# Substitutions in a minibinder for FlaR

The target is the DNA topology modulation protein FlaR from Jeotgalibacillus.

Target sequence: MKIRIVGSVGSGKTTLARWLSEQSGTPFVELDQVVWERNKEGLEDRRRTEEERELVLSEILDRSSWIVEGVHSEEWTHSTFEKADAIVFLDPPRNVRKWRITKRFIKQRLKLEAVHYDPTWTIYKKMFKWDRYFEENGKPNVIRICGDLQCRLITIKNQGDQKRLAKELL

Starting binder: MTEDERLDAAIARLARFLRSGGRGDSEDAAEAYKELMRLAYGDEVDDREAARFLISLVRSGRSEDLRIPPDRD

Predicted starting complex, target first:
């Protein structure tokens, strides 16, 4: 089973990827971890070069099964769509995404949830900027890629759609 | 009052509501959410959306969506 999960910030991508991973026994990979090499104690994450990320991504996609989740739909990620058995597009309403971004920020600001960065108002506003950018650019791009590839696109807008996902994939 | 101070005031009002387990002044919390959306996102949200947000805020749940580090400039 080879699944690409795509969606904006606040769409629930990681939660869905973890759930699908648990149901299928297939490990999931976050595309941000392909872009960024994890920090080894007290240092900031290192951004991989284009050559490095292509090698890392190629190795992941050569496995017999995989789940890849991420916001990215740029050209370097097209193989995640091309080689997938299905594309799961998490597209909840914008107000739901706004609620999730805001709820998380409130809890992080109040120290009720762990966070790896200082939850500043600048970062909060950036999350909305990224969500808007995805709505205006990323979403049309995903639709275009899937149209060109005639891929199996499964769009999840609500919990009912998510329940049907198990029947279609598992 | 600066924008950041107004935003922090809105957070404090929502925090009081959250700490009350949703039993506190829901009208004040709804207005705080509306202020937050207007200042941070430029959005005018209605009472129905604000009420739904407050329910979501107090509901037991995971930090489900964002373990992504911010992009670096």
């Amino acid at each position: 089973m080879k699944i690409r999960i795509v969606g904006s910030v606040g769409s629930g991508k990681t939660t869905l990827a973890r759930w699908l991973s648990e149901q299928s026994g297939t490990p999931f990979v976050e595309l941000d971890q392909v872009v960024w090499e994890r920090n080894k104690e007290g240092l900031e994450d290192r951004r991989r070069t284009e050559e490095e990320r292509e090698l890392v991504l190629s190795e992941i996609l050569d496995r017999s099964s995989w789940i890849v989740e991420g916001v990215h739909s740029e050209e370097w990620t097209h193989s995640t769509f091309e080689k997938a058995d299905a594309i799961v597009f998490l597209d909840p309403p914008r107000n739901v995404r706004k609620w999730r971004i805001t709820k998380r920020f409130i809890k992080q600001r109040l120290k009720l949830e762990a966070v790896h960065y200082d939850p500043t108002w600048t970062i909060y506003k950036k999350m909305f900027k990224w969500d808007r950018y995805f709505e205006e650019n990323g979403k049309p791009n995903v639709i275009r890629i899937c149209g060109d590839l005639q891929c199996r696109l499964i769009t999840i807008k609500n919990q009912g759609d998510q329940k049907r996902l198990a029947k279609e994939l598992l | 009052m600066t924008e950041d101070e107004r935003l922090d005031a809105a957070i404090a009002r929502l925090a009081r509501f959250l700490r009350s387990g949703g039993r506190g002044d829901s009208e004040d919390a709804a207005e705080a959410y509306k202020e937050l959306m207007r200042l941070a996102y430029g959005d005018e949200v209605d009472d129905r959306e604000a009420a739904r947000f407050l329910i979501s805020l107090v509901r037991s749940g995971r930090s489900e969506d964002l373990r992504i580090p911010p992009d670096r400039d």

Every structure and binding outcome here is a model's prediction, and none comes from an experiment.

## D43N/L57A

Q: What happens when the starting binder, our first baseline, takes D43N in a loop and L57A in helix 3?

A: The model finds it less likely to bind, so the baseline stays. Binder D43 forms a salt bridge with target K98, and L57 rests against target K103 and I106. The mutant cannot be placed reliably; losing either the charge or the nonpolar bulk could be responsible.

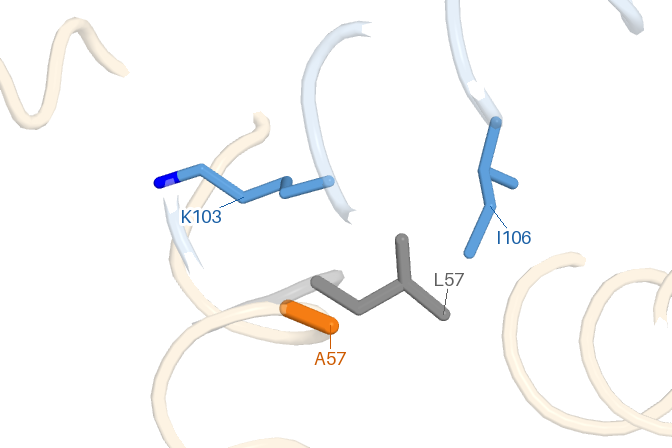
L57A near target K103 and I106, with the old side chain gray, the new one orange and target residues blue. Here and below, any dashes link polar atoms that lie close in one sampled model; a bond that most other predictions lack is treated as absent in the text.

## D8Y/P70S

Q: How about D8Y in helix 1, with P70S in a loop?

A: Predicted binding becomes more likely, and this mutant is the new baseline. Binder Y8 replaces a salt bridge to target R109 and a hydrogen bond to target W121 with hydrogen bonding and packing against R109. An aromatic ring plausibly suits arginine's flat face. Position 70 has no lasting contact either way, but the pose shifts and neither substitution is isolated.

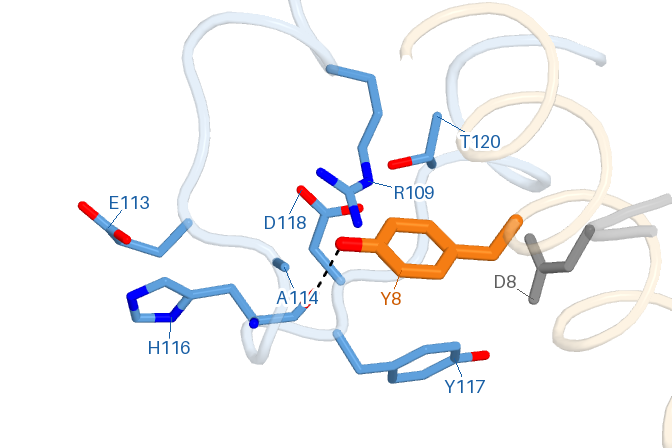
D8Y among target residues including R109, E113 and Y117.

## E3F/Y41F

Q: What do phenylalanines do in helices 1 and 2, as E3F/Y41F?

A: They make binding less likely, by the model. Binder position 3 gives up its salt bridge to target K125 and finds no steady replacement. F41 keeps target F128 but loses target K98. Either loss may matter.

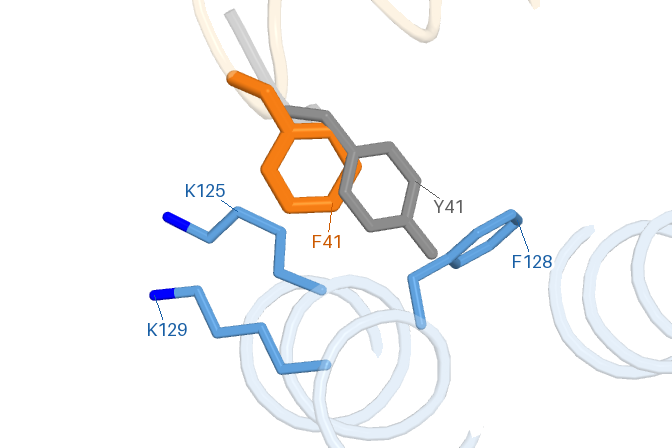
Y41F near target K125, F128 and K129, with the old binder laid onto the new pose.

## A15Q/R19F

Q: Suppose both substitutions fall in helix 1, as A15Q/R19F?

A: This mutant is far less likely to bind, by the model, and its placement is uncertain. In the baseline, A15 lies against target R109 and L110, and R19 also meets L110. Glutamine may crowd a tight spot, though the new ring could also be at fault.

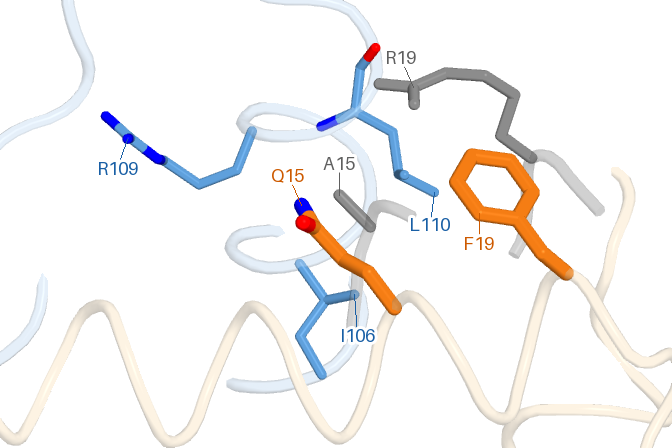
A15Q/R19F beside target I106, R109 and L110.

## L57R/E64D

Q: Where do L57R in helix 3 and E64D in helix 4 lead?

A: To a lower predicted chance of binding. As the binder shifts, position 57 leaves target K103 and I106 for W99, and the shorter D64 loses target K107. A positive arginine probably suits this lysine-flanked patch less well than leucine.

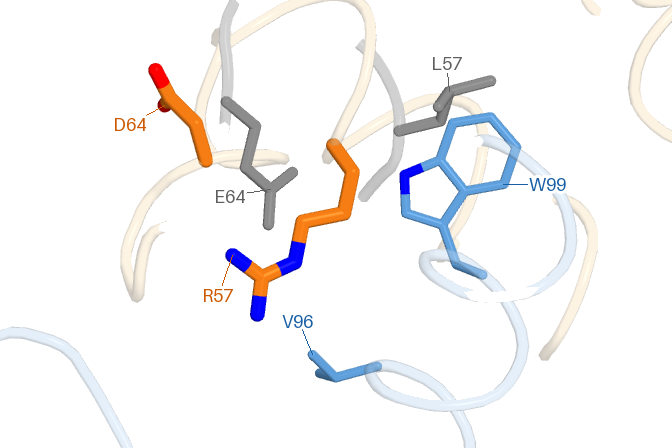
L57R/E64D with target V96 and W99, the old binder overlaid on the new pose.

## A40S/F53Y

Q: What if helices 2 and 3 each gain a hydroxyl, through A40S/F53Y?

A: Binding becomes far less likely in the model, which settles on no trustworthy arrangement. Baseline A40 touches target Y124, while F53 nestles among target W99, T102, K103 and I106. Burying a hydroxyl without a partner is costly, which could apply at either site.

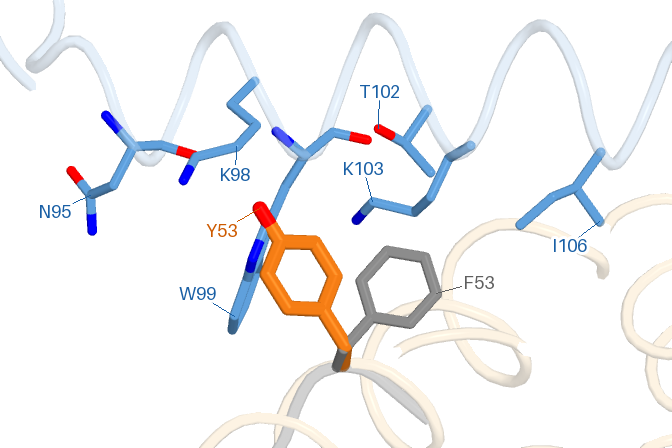
F53Y laid onto the earlier pose, near target W99, T102, K103 and I106.

## A15G/Y41W

Q: A15G shrinks a helix 1 residue and Y41W enlarges one in helix 2. What follows?

A: The mutant is more likely to bind, by the model, and becomes the baseline. Binder W41 keeps tyrosine's contacts with target K98 and F128, adds I101 and Y124, and hydrogen-bonds to Y124 and, through a backbone group, R94. Binder D43 gains a salt bridge to R94, while G15 only grazes target I106 and L110. The larger ring is a plausible cause, though it is not tested alone.

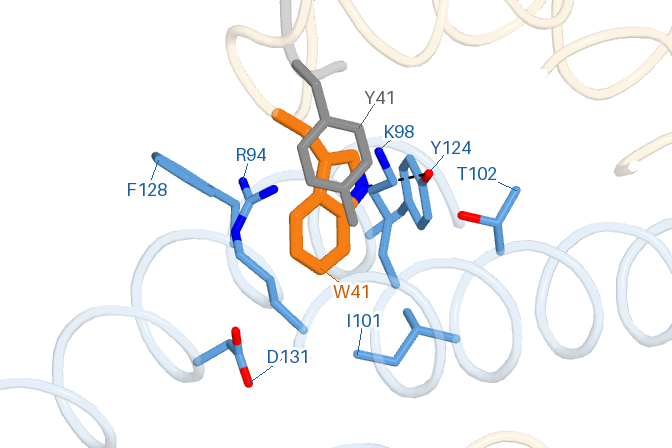
Y41W among target R94, K98, I101, Y124 and F128.

## F53I/P69R

Q: How does F53I in helix 3 fare alongside P69R in helix 4?

A: The computed likelihood of binding drops sharply, with no dependable pose. Baseline P69 only brushes target M127, whereas F53 spans the target surface from W99 to I106. Branched isoleucine may cover that surface poorly, although R69 could contribute.

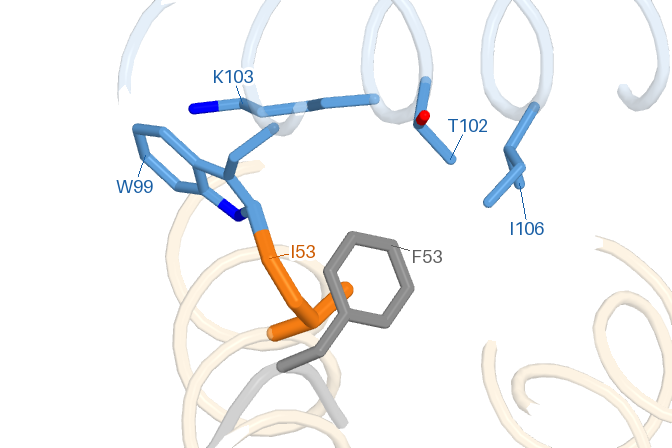
F53I beside target W99, T102, K103 and I106.

## E49M/P69L

Q: And E49M in helix 3, paired with P69L?

A: The model rates this mutant far less likely to bind. Neutral M49 cannot keep the salt bridge to target K98, and L69 scarcely reaches target Q159 and Q162. The binder also moves, and its Y8 loses the hydrogen bond to target R109. The lost charge pair may help hold the baseline in place.

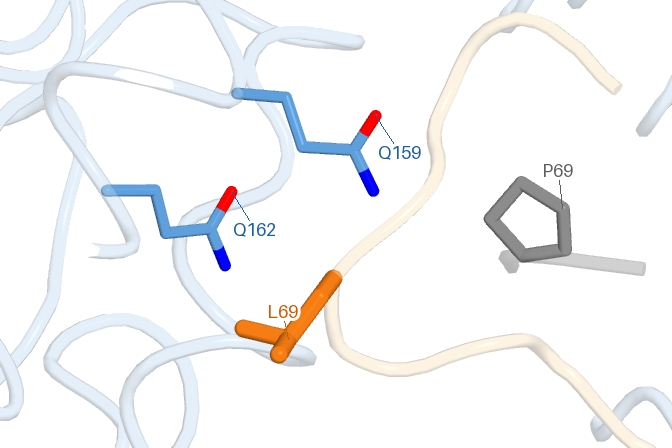
P69L near target Q159 and Q162, with the old binder laid onto the new pose.

## R19K/D73E

Q: R19K in helix 1 and D73E at the binder's tip both preserve charge. Does anything change?

A: Yes, modelled binding is less likely. K19 loses arginine's contact with target L110, while position 73 stays marginal near target R47. Contacts elsewhere rearrange too, but charge alone seems not to replace arginine's shape.

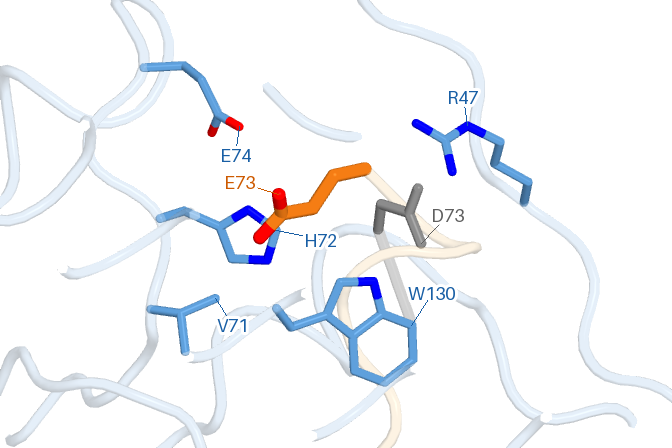
D73E near target R47, H72 and W130.

## S56M/R72Y

Q: What comes of S56M in helix 3 and R72Y in the tail?

A: A mutant less likely to bind, by the model. Local contacts do not explain it: M56 still engages target W99 and K103, and Y72 gains target W130. The cost may lie in the shifted pose, which separates binder D4 from target W121 and L7 from target K125, and breaks Y8's hydrogen bond to target R109.

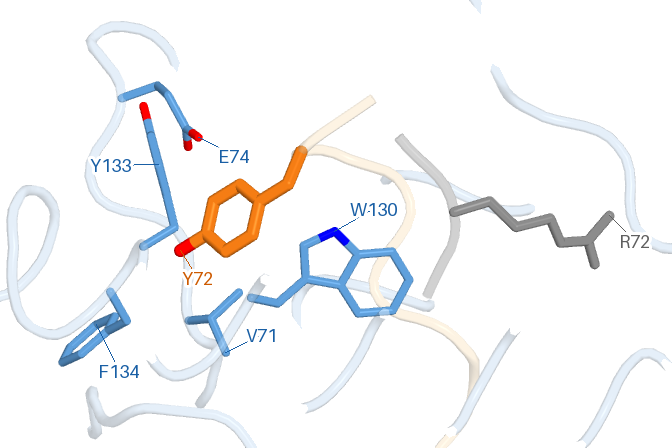
R72Y near target W130, Y133 and F134, with the old binder overlaid on the new pose.

## L14H/E49D

Q: What should we expect from L14H in helix 1 with E49D?

A: Binding is predicted to be far less likely, and no clear docking emerges. Baseline L14 meets target I106, and E49 pairs with target K98. Polar histidine may suit isoleucine poorly, and aspartate may fall short of the lysine.

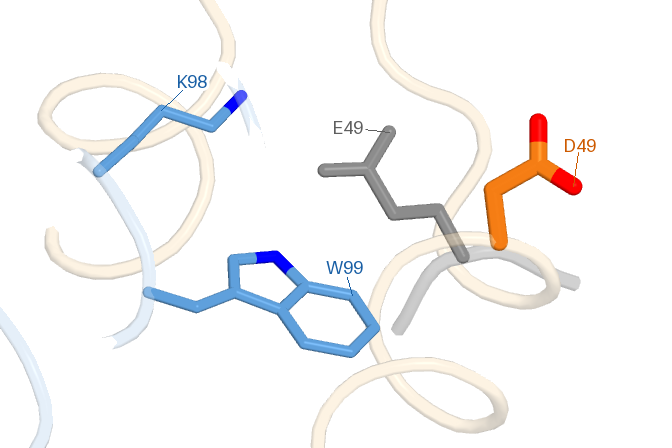
E49D laid onto the earlier pose, beside target K98 and W99.

## L36Y/W41K

Q: How does helix 2 respond to L36Y/W41K?

A: The modelled chance of binding falls steeply, leaving the pose unresolved. Binder L36 and W41 both lean on target Y124 in the baseline. Lysine removes the broad ring and would bring positive charge near target R94 and K98, while tyrosine may overfill position 36.

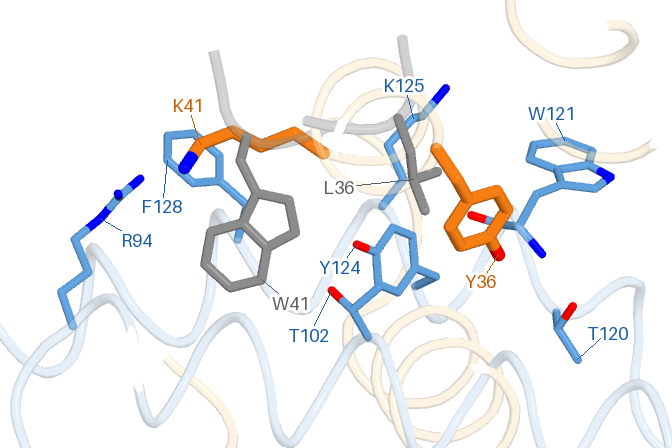
L36Y/W41K laid onto the earlier pose, near target R94, W121, Y124 and F128.

## R19E/E49D

Q: What if E49D comes with the charge reversal R19E?

A: By the model, the pair is less likely to bind. E19 still touches target L110, but D49 loses the bridge to target K98, suggesting that reach matters. The milder decline than with L14H/E49D hints that H14 adds harm there.

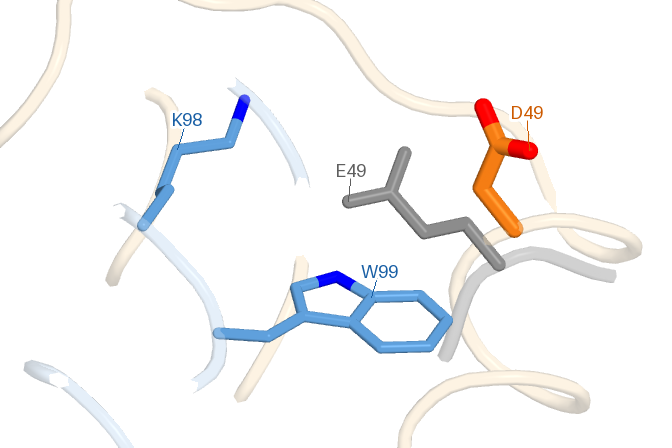
E49D beside target K98 and W99.

## I11F/P69F

Q: What do I11F in helix 1 and P69F in helix 4 bring?

A: A greater predicted likelihood of binding, so both join the baseline. F11 keeps isoleucine's contacts with target I106, R109 and Y124 and adds F105 and W121, while F69 merely skims target Q162. The ring at 11 probably fills this aromatic pocket better, though the pose shifts and the substitutions are not separated.

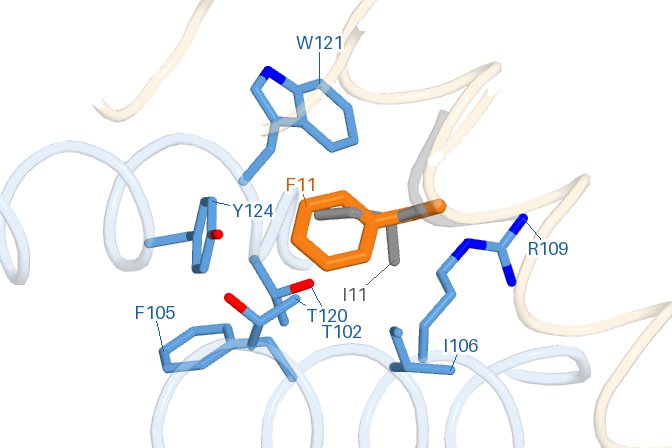
I11F among target F105, I106, R109, W121 and Y124.

## D8Y/I11F/A15G/Y41W/P69F/P70S

The best design carries these six substitutions and is, by the model, far more likely to bind than the start.

Final binder: MTEDERLYAAFARLGRFLRSGGRGDSEDAAEAYKELMRLAWGDEVDDREAARFLISLVRSGRSEDLRIFSDRD

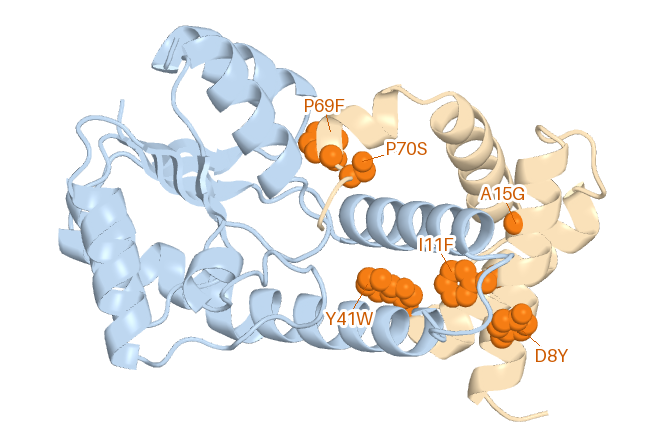
The final complex, with the target pale blue, the binder pale orange and substituted side chains as orange spheres.

Q: What does FlaR want from a binder?

A: The predictions favor aromatic rings on its nonpolar patches: binder F11 by target F105 and W121, W41 by target Y124 and F128, and F53 between target W99 and I106. Binder Y8 adds a ring and a hydrogen bond at target R109. Leucines at binder positions 14, 36 and 57 complete the packing, with small residues at 15 and 40. At the edges, binder D43 and E49 pair with target K98, D4 with target K125, and R19 with target E113.

Because the substitutions come in pairs, the cautions are inferences. The predictions disfavor polar groups in place of the binder's packed leucines or F53, losing the rings at 41 and 53, adding bulk at 15, and shortening or neutralizing E49.